A binder for this site on MhqR, an HTH-type transcriptional regulator from Planctomyces sp. SH-PL14, faced two kinds of chemistry at once. It had to cover a greasy stretch of helices rich in leucine and aromatic residues, while accommodating the charged side chains and exposed backbone groups nearby. The starting point was a 67-residue minibinder with two helices. All structures and binding effects described here were computed, and none was measured.

Target sequence: MDAHCEKIGTSPARARLMSLLHCGGSQRMTCIAEALGVSPRNVTALVDGLETDGFAEREPHPVDRRATMVRLTPAGLKWAKQNLCPLFEQYSAAFTKLPKADRVELARLLSAVRETLQAHASCGGDKG

Starting binder: SKDEAREEMAQLYAEFGKTMDALEELLEEVKRDPGGDPKAIRLISLLKDAAVFEHMKSVKEVRKKLQ

The predicted pose of the binder on its target:
Amino acid sequence: MDAHCEKIGTSPARARLMSLLHCGGSQRMTCIAEALGVSPRNVTALVDGLETDGFAEREPHPVDRRATMVRLTPAGLKWAKQNLCPLFEQYSAAFTKLPKADRVELARLLSAVRETLQAHASCGGDKG
Amino acid sequence: SKDEAREEMAQLYAEFGKTMDALEELLEEVKRDPGGDPKAIRLISLLKDAAVFEHMKSVKEVRKKLQ
């Protein structure tokens, strides 16, 4: 991930934010923080950088005037389509070329990993 | 509502991040062993690729609710 992001002139966090906005549309600042697992201060810095580069802009929430939304500009959408969509296809390429039976088995293994992570989070959250 | 779908998208990205971080940590642990097992490295890399594929599939479904 990091080497590929550097090649296209971005960081993993910035790429993840642009992907979220490209796929998810306009997003609340608080939702961005949750999605990226970073502090509100880090979100502010990432959004400021995107605005400076002309890729994103803030806008008020249409109902909740205290909430700030972030969206990609047309330039940001074009950049994401050109640079991030091929990157995600590249990361999934080996999986998609496998025989169907192997893909089914990998999906089962992945589900088992996710189920284990959820079980640990629930136990940890309840105890913590 | 569109706010609910936006929150669902944020949750997909948060869960994807946790999955990828866990797989990356496992991959780094396997690599620390002298000679690192090439089959284990390949399996973890394929699990990461599968996680990306499944994430984008889920993203496509939530995007329909935003349109």

In the starting model, the binder's first helix ran past target S19, G24, C31 and A35. Its second helix covered target F88, Y91, F95, L106 and L110. Each step made one swap in the template, meaning the best design up to that point.

Step 1. With S45F, affinity for the target was predicted to decrease sharply. Binder S45, in helix 2, had no steady contact with the target, and the phenylalanine variant could not be placed with confidence. The contacts did not explain the loss.

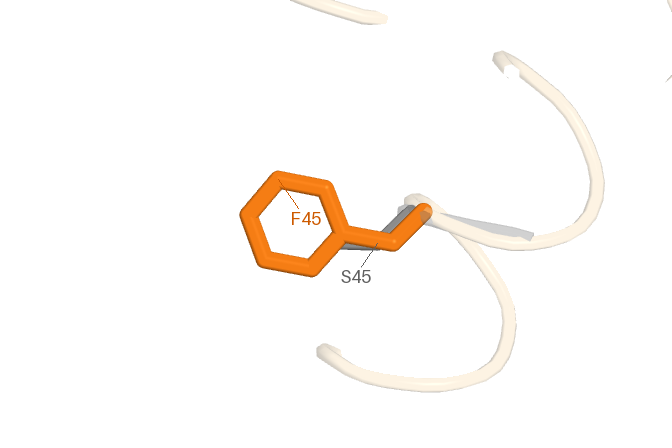
S45F overlaid on the template's pose, with the old side chain gray and the new one orange; target residues, blue in the close-ups, are too distant to appear here. These views use one predicted model apiece and draw its polar contacts as dashes; the discussion ignores those that don't recur across predictions.

Step 2. The A51V variant was one to drop, as it was predicted to bind far worse. Binder A51, in helix 2, rested its methyl group against target L110, and with valine no reliable binding mode emerged. Valine is bulkier and less comfortable in a helix, so it probably disturbed a close fit.

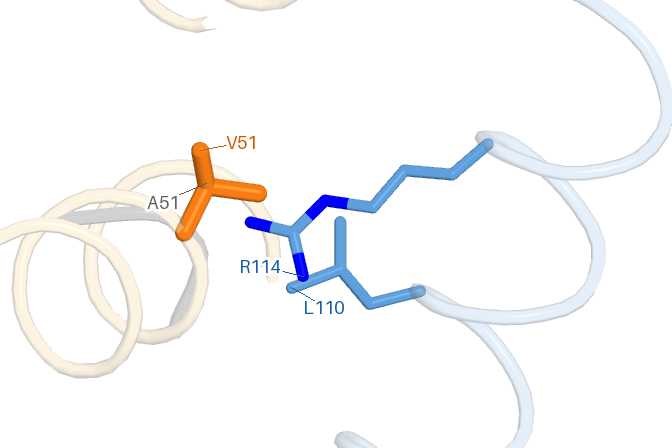
A51V overlaid on the template's pose, with target L110 and R114.

Step 3. The binder received M9Y, and the computed outcome was a steep decline in binding. M9, in helix 1, lay against target G24, whereas the tyrosine variant found no convincing position. A flexible methionine can mould itself to the backbone around a glycine, which a rigid ring may have been unable to do.

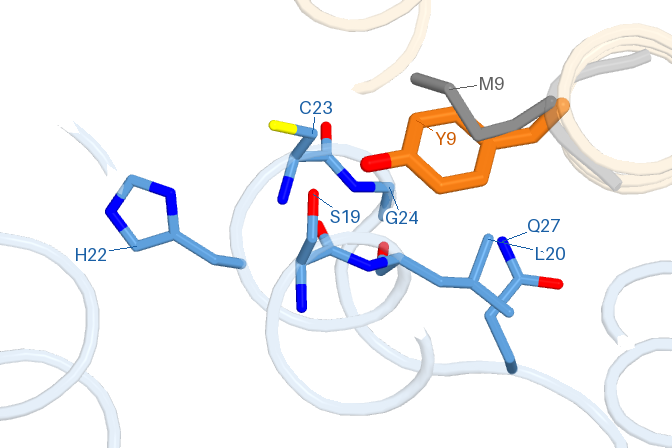
M9Y overlaid on the template's pose, with target residues including C23, G24 and Q27.

Step 4. Owing to Q11N, the modelled complex weakened greatly. Binder Q11, in helix 1, only grazed target E34, yet shortening it left the binding mode uncertain. So light a contact hardly accounted for that, although asparagine's poorer helix-forming tendency may have contributed.

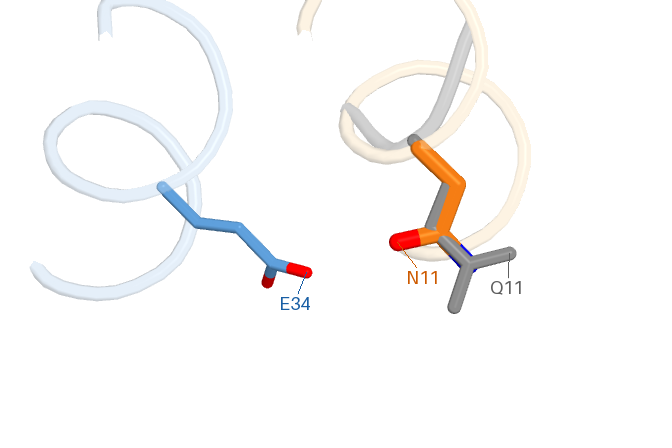
Q11N overlaid on the template's pose, with target E34.

Step 5. A50I: a much worse binder, by prediction. Binder A50, in helix 2, sat against the ring of target F95, and the isoleucine variant gave no dependable complex. The likely trouble was that a large, branched side chain held the helix away from a surface that alanine could approach closely.

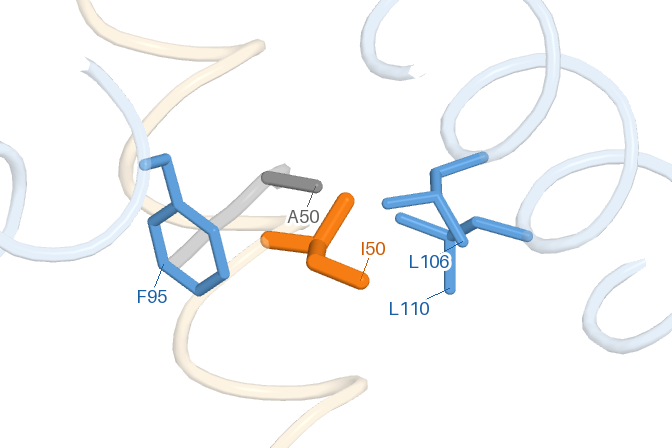
A50I with target F95, L106 and L110.

Step 6. For the R6S variant, predicted affinity fell far below the template's. Binder R6, early in helix 1, hydrogen-bonded to the backbone of target S26 and lay along Q27 and M69. With serine, the binder's placement became unreliable. Serine can form hydrogen bonds too, but it presumably lacked both the reach and the packing surface of arginine.

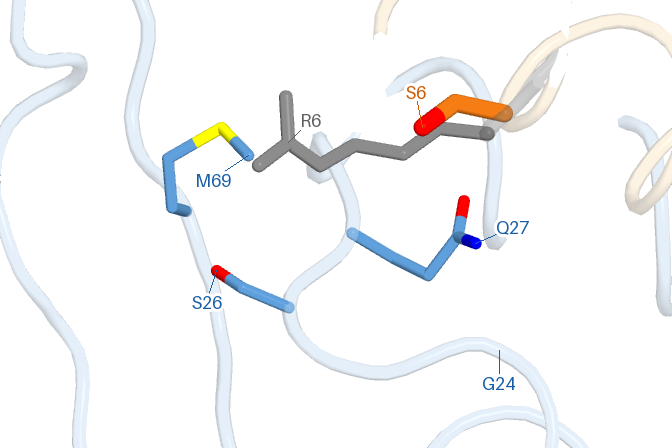
R6S overlaid on the template's pose, with target G24, S26, Q27 and M69.

Step 7. With R63L, affinity was expected to decrease substantially. Binder R63, near the end of helix 2, leaned on target C23 and hydrogen-bonded to its backbone. The leucine variant had no trustworthy pose. Leucine offers a greasy surface but no side-chain donor, which suggested that the polar end of arginine mattered.

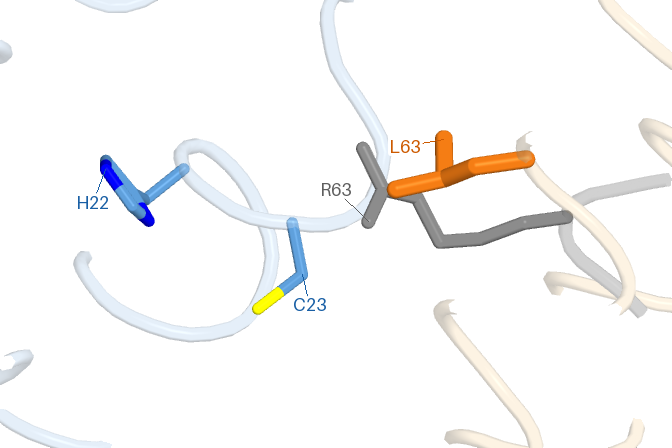
R63L with target H22 and C23.

Step 8. The E7I variant was a discard, with far worse predicted binding. At this helix 1 position, glutamate and isoleucine both just brushed target C31. The losses appeared nearby: binder D3 gave up its salt bridge to target R28 and its hydrogen bond to H61, and binder R6 came off target M69. The swap may have shifted how the start of the helix met the target.

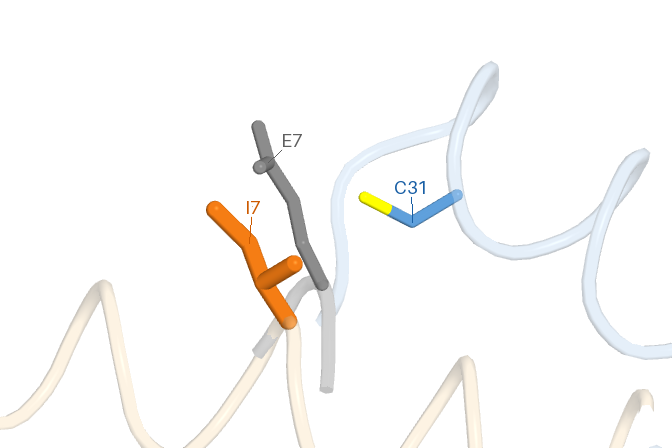
E7I with target C31.

Step 9. The swap L47R was made, and the outcome was a decline in predicted binding. Binder L47, in helix 2, nestled among target L106, L109 and L110, of which arginine kept only L110. Binder A22 also lost touch with target L117, and binder A51 with target L110. Burying a charge among leucines is costly, and it probably loosened the surrounding packing.

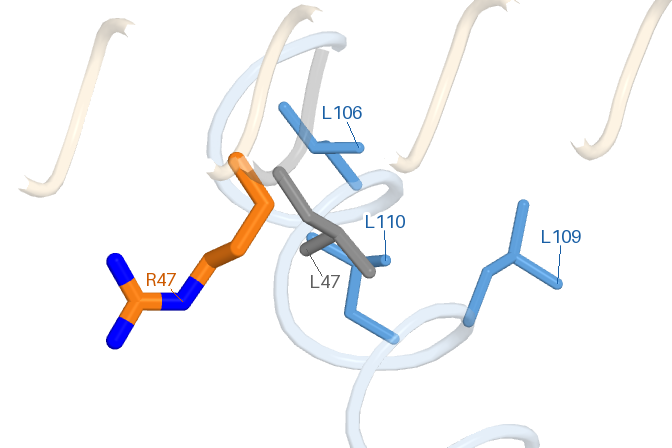
L47R with target L106, L109 and L110.

Step 10. Owing to Y13W, the complex was predicted to weaken severely. Binder Y13, in helix 1, hydrogen-bonded to both the side chain and backbone of target S19 while fitting against S19, L20 and A35. Tryptophan yielded no clear binding mode. Although aromatic, it is wider and lacks the hydroxyl, and either difference could have spoiled the fit.

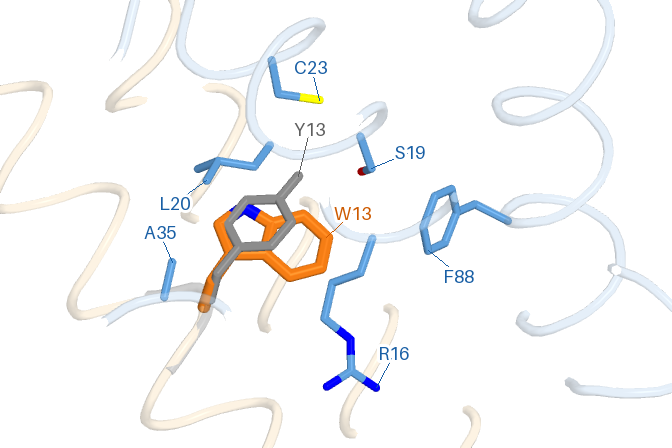
Y13W overlaid on the template's pose, with target residues including S19, L20 and A35.

Step 11. G17P: a far poorer binder in the calculation. Binder G17 made only glancing contact with target R16, and the proline variant could not be positioned reliably. Proline lacks the backbone NH that a helix needs, so it most likely distorted the middle of helix 1.

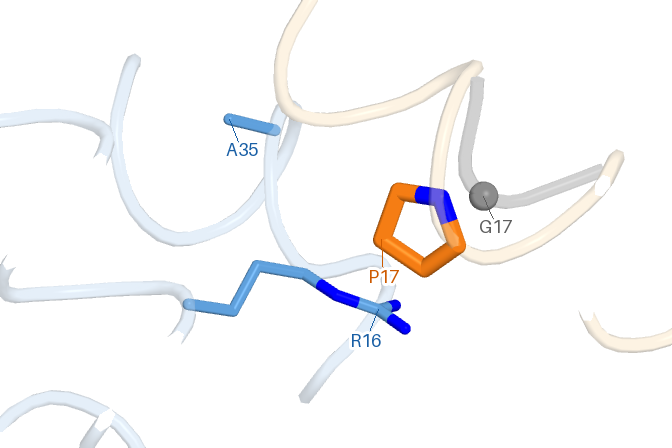
G17P overlaid on the template's pose, with target R16 and A35.

Step 12. For the Y13S variant, computed affinity fell steeply relative to the template. Where tyrosine had engaged target S19, L20 and A35, serine gave no credible complex. Since neither a different ring nor a hydroxyl on a short side chain sufficed, the site seemed to favor tyrosine's particular combination of shape and reach.

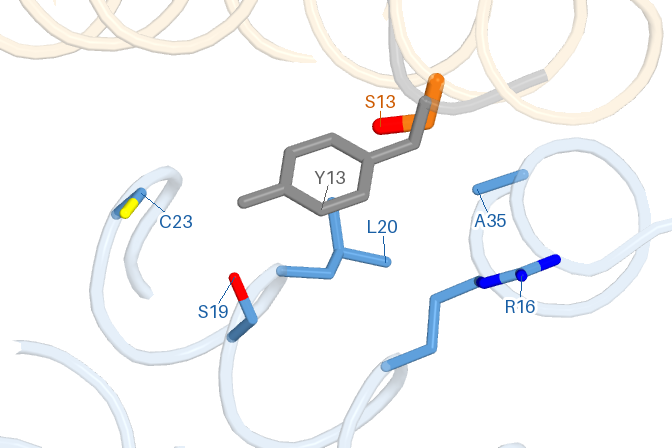
Y13S overlaid on the template's pose, with target R16, S19, L20, C23 and A35.

Step 13. With K18R, affinity for the target was predicted to increase. Lysine and arginine alike only skimmed target L117 from helix 1, but binder E15 gained a salt bridge and packing with target R114. As E15 sat about one helical turn away, the arginine may have helped orient it. The K18R design became the template.

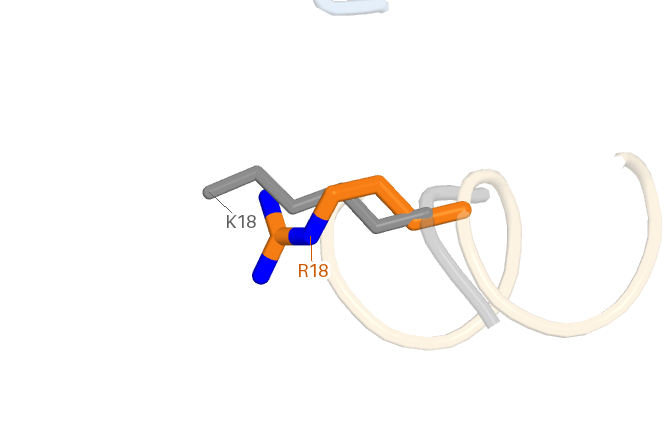
K18R, with no target residue near enough to be drawn.

Step 14. The M20L variant was rejected, its modelled binding far worse than the new template's. Binder M20, in helix 1, lightly touched target M1 and R16. Leucine kept no steady contact, and binder E15 lost its packing against target R114. These small changes only partly explained so large a drop, though the branched side chain may have altered how the helix sat.

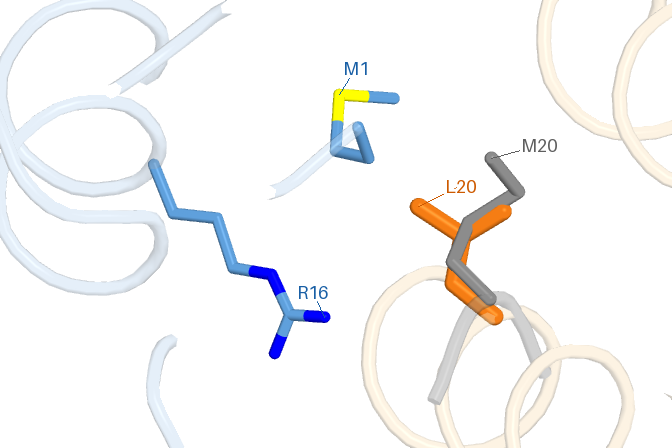
M20L with target M1 and R16.

Step 15. The binder was given G17W, and the predicted outcome was an improvement. Where glycine had scarcely reached target R16, tryptophan packed against target M1, R16 and F88. Its broad ring probably filled vacant space, and methionine, arginine and phenylalanine are all good partners for an indole. Binder Y13 lost its hydrogen bond to the side chain of target S19, apparently an affordable price. The result also supported reading the proline failure as a backbone problem. The template now carried G17W+K18R.

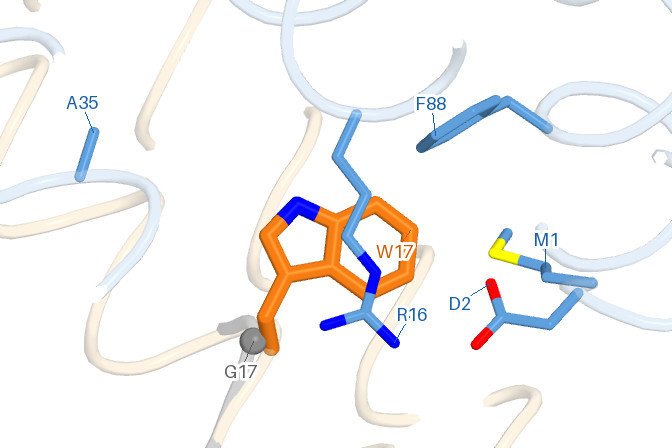
G17W with target M1, D2, R16, A35 and F88.

Step 16. With S45F made on this template, the modelled complex held about as well as before. Neither serine nor phenylalanine made steady contact with the target, and the swap was not kept. The same swap had been very damaging in step 1, so its predicted effect depended on the background, for reasons the contacts did not reveal.

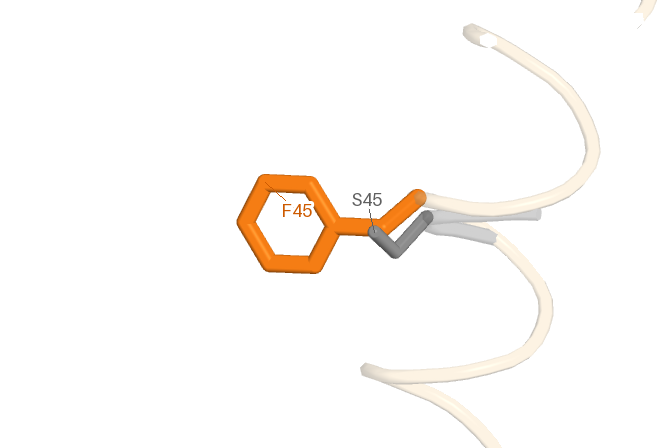
S45F, with no target residue close enough to show.

Step 17. A51W: a much weaker predicted binder. Alanine's contact with target L110 gave way to a complex with no well-defined pose. Valine and tryptophan had now both fared badly here, which suggested that this face of helix 2 had little room beyond a methyl group.

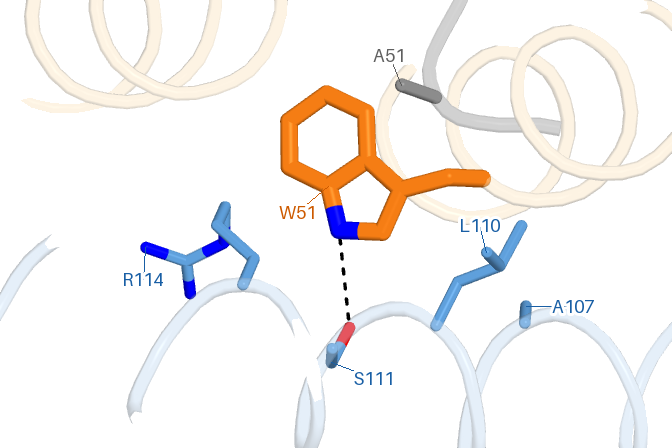
A51W with target A107, L110, S111 and R114.

The best design overall was G17W+K18R. It was predicted to bind far better than the starting binder, and its interface was modelled with confidence.

Final binder: SKDEAREEMAQLYAEFWRTMDALEELLEEVKRDPGGDPKAIRLISLLKDAAVFEHMKSVKEVRKKLQ

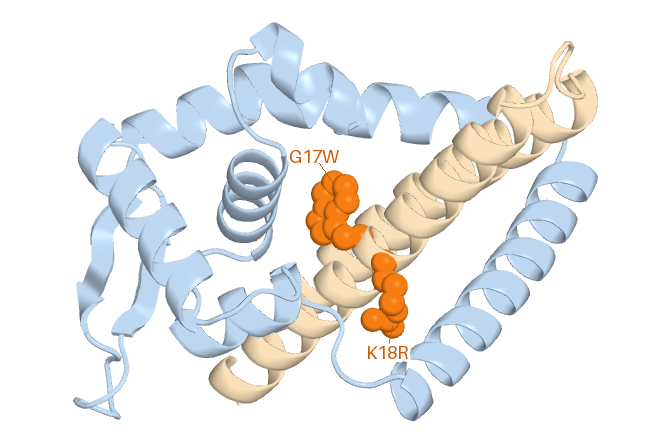
The final complex, with the target pale blue, the binder pale orange and the side chains changed by G17W+K18R as orange spheres.

On binder helix 1, the predictions favored tyrosine at 13 against target S19, L20 and A35, and tryptophan at 17 against target M1, R16 and F88. They also favored flexible methionines at 9 and 20, and arginine at 18, which came with a salt bridge from binder E15 to target R114. Near the binder's two ends, they preferred arginines at 6 and 63, long enough to hydrogen-bond to the target backbone.

On helix 2, the preference was for a hydrophobic L47 among the target's leucines, with small alanines at 50 and 51 against target F95 and L110. Binder L46, V52, F53 and M56 extended that greasy face, though they were never varied. The predictions argued against bulk at 50 or 51, a positive charge at 47 and proline within helix 1. They also argued against assuming that lightly contacting residues, such as binder E7 and Q11, were free to change.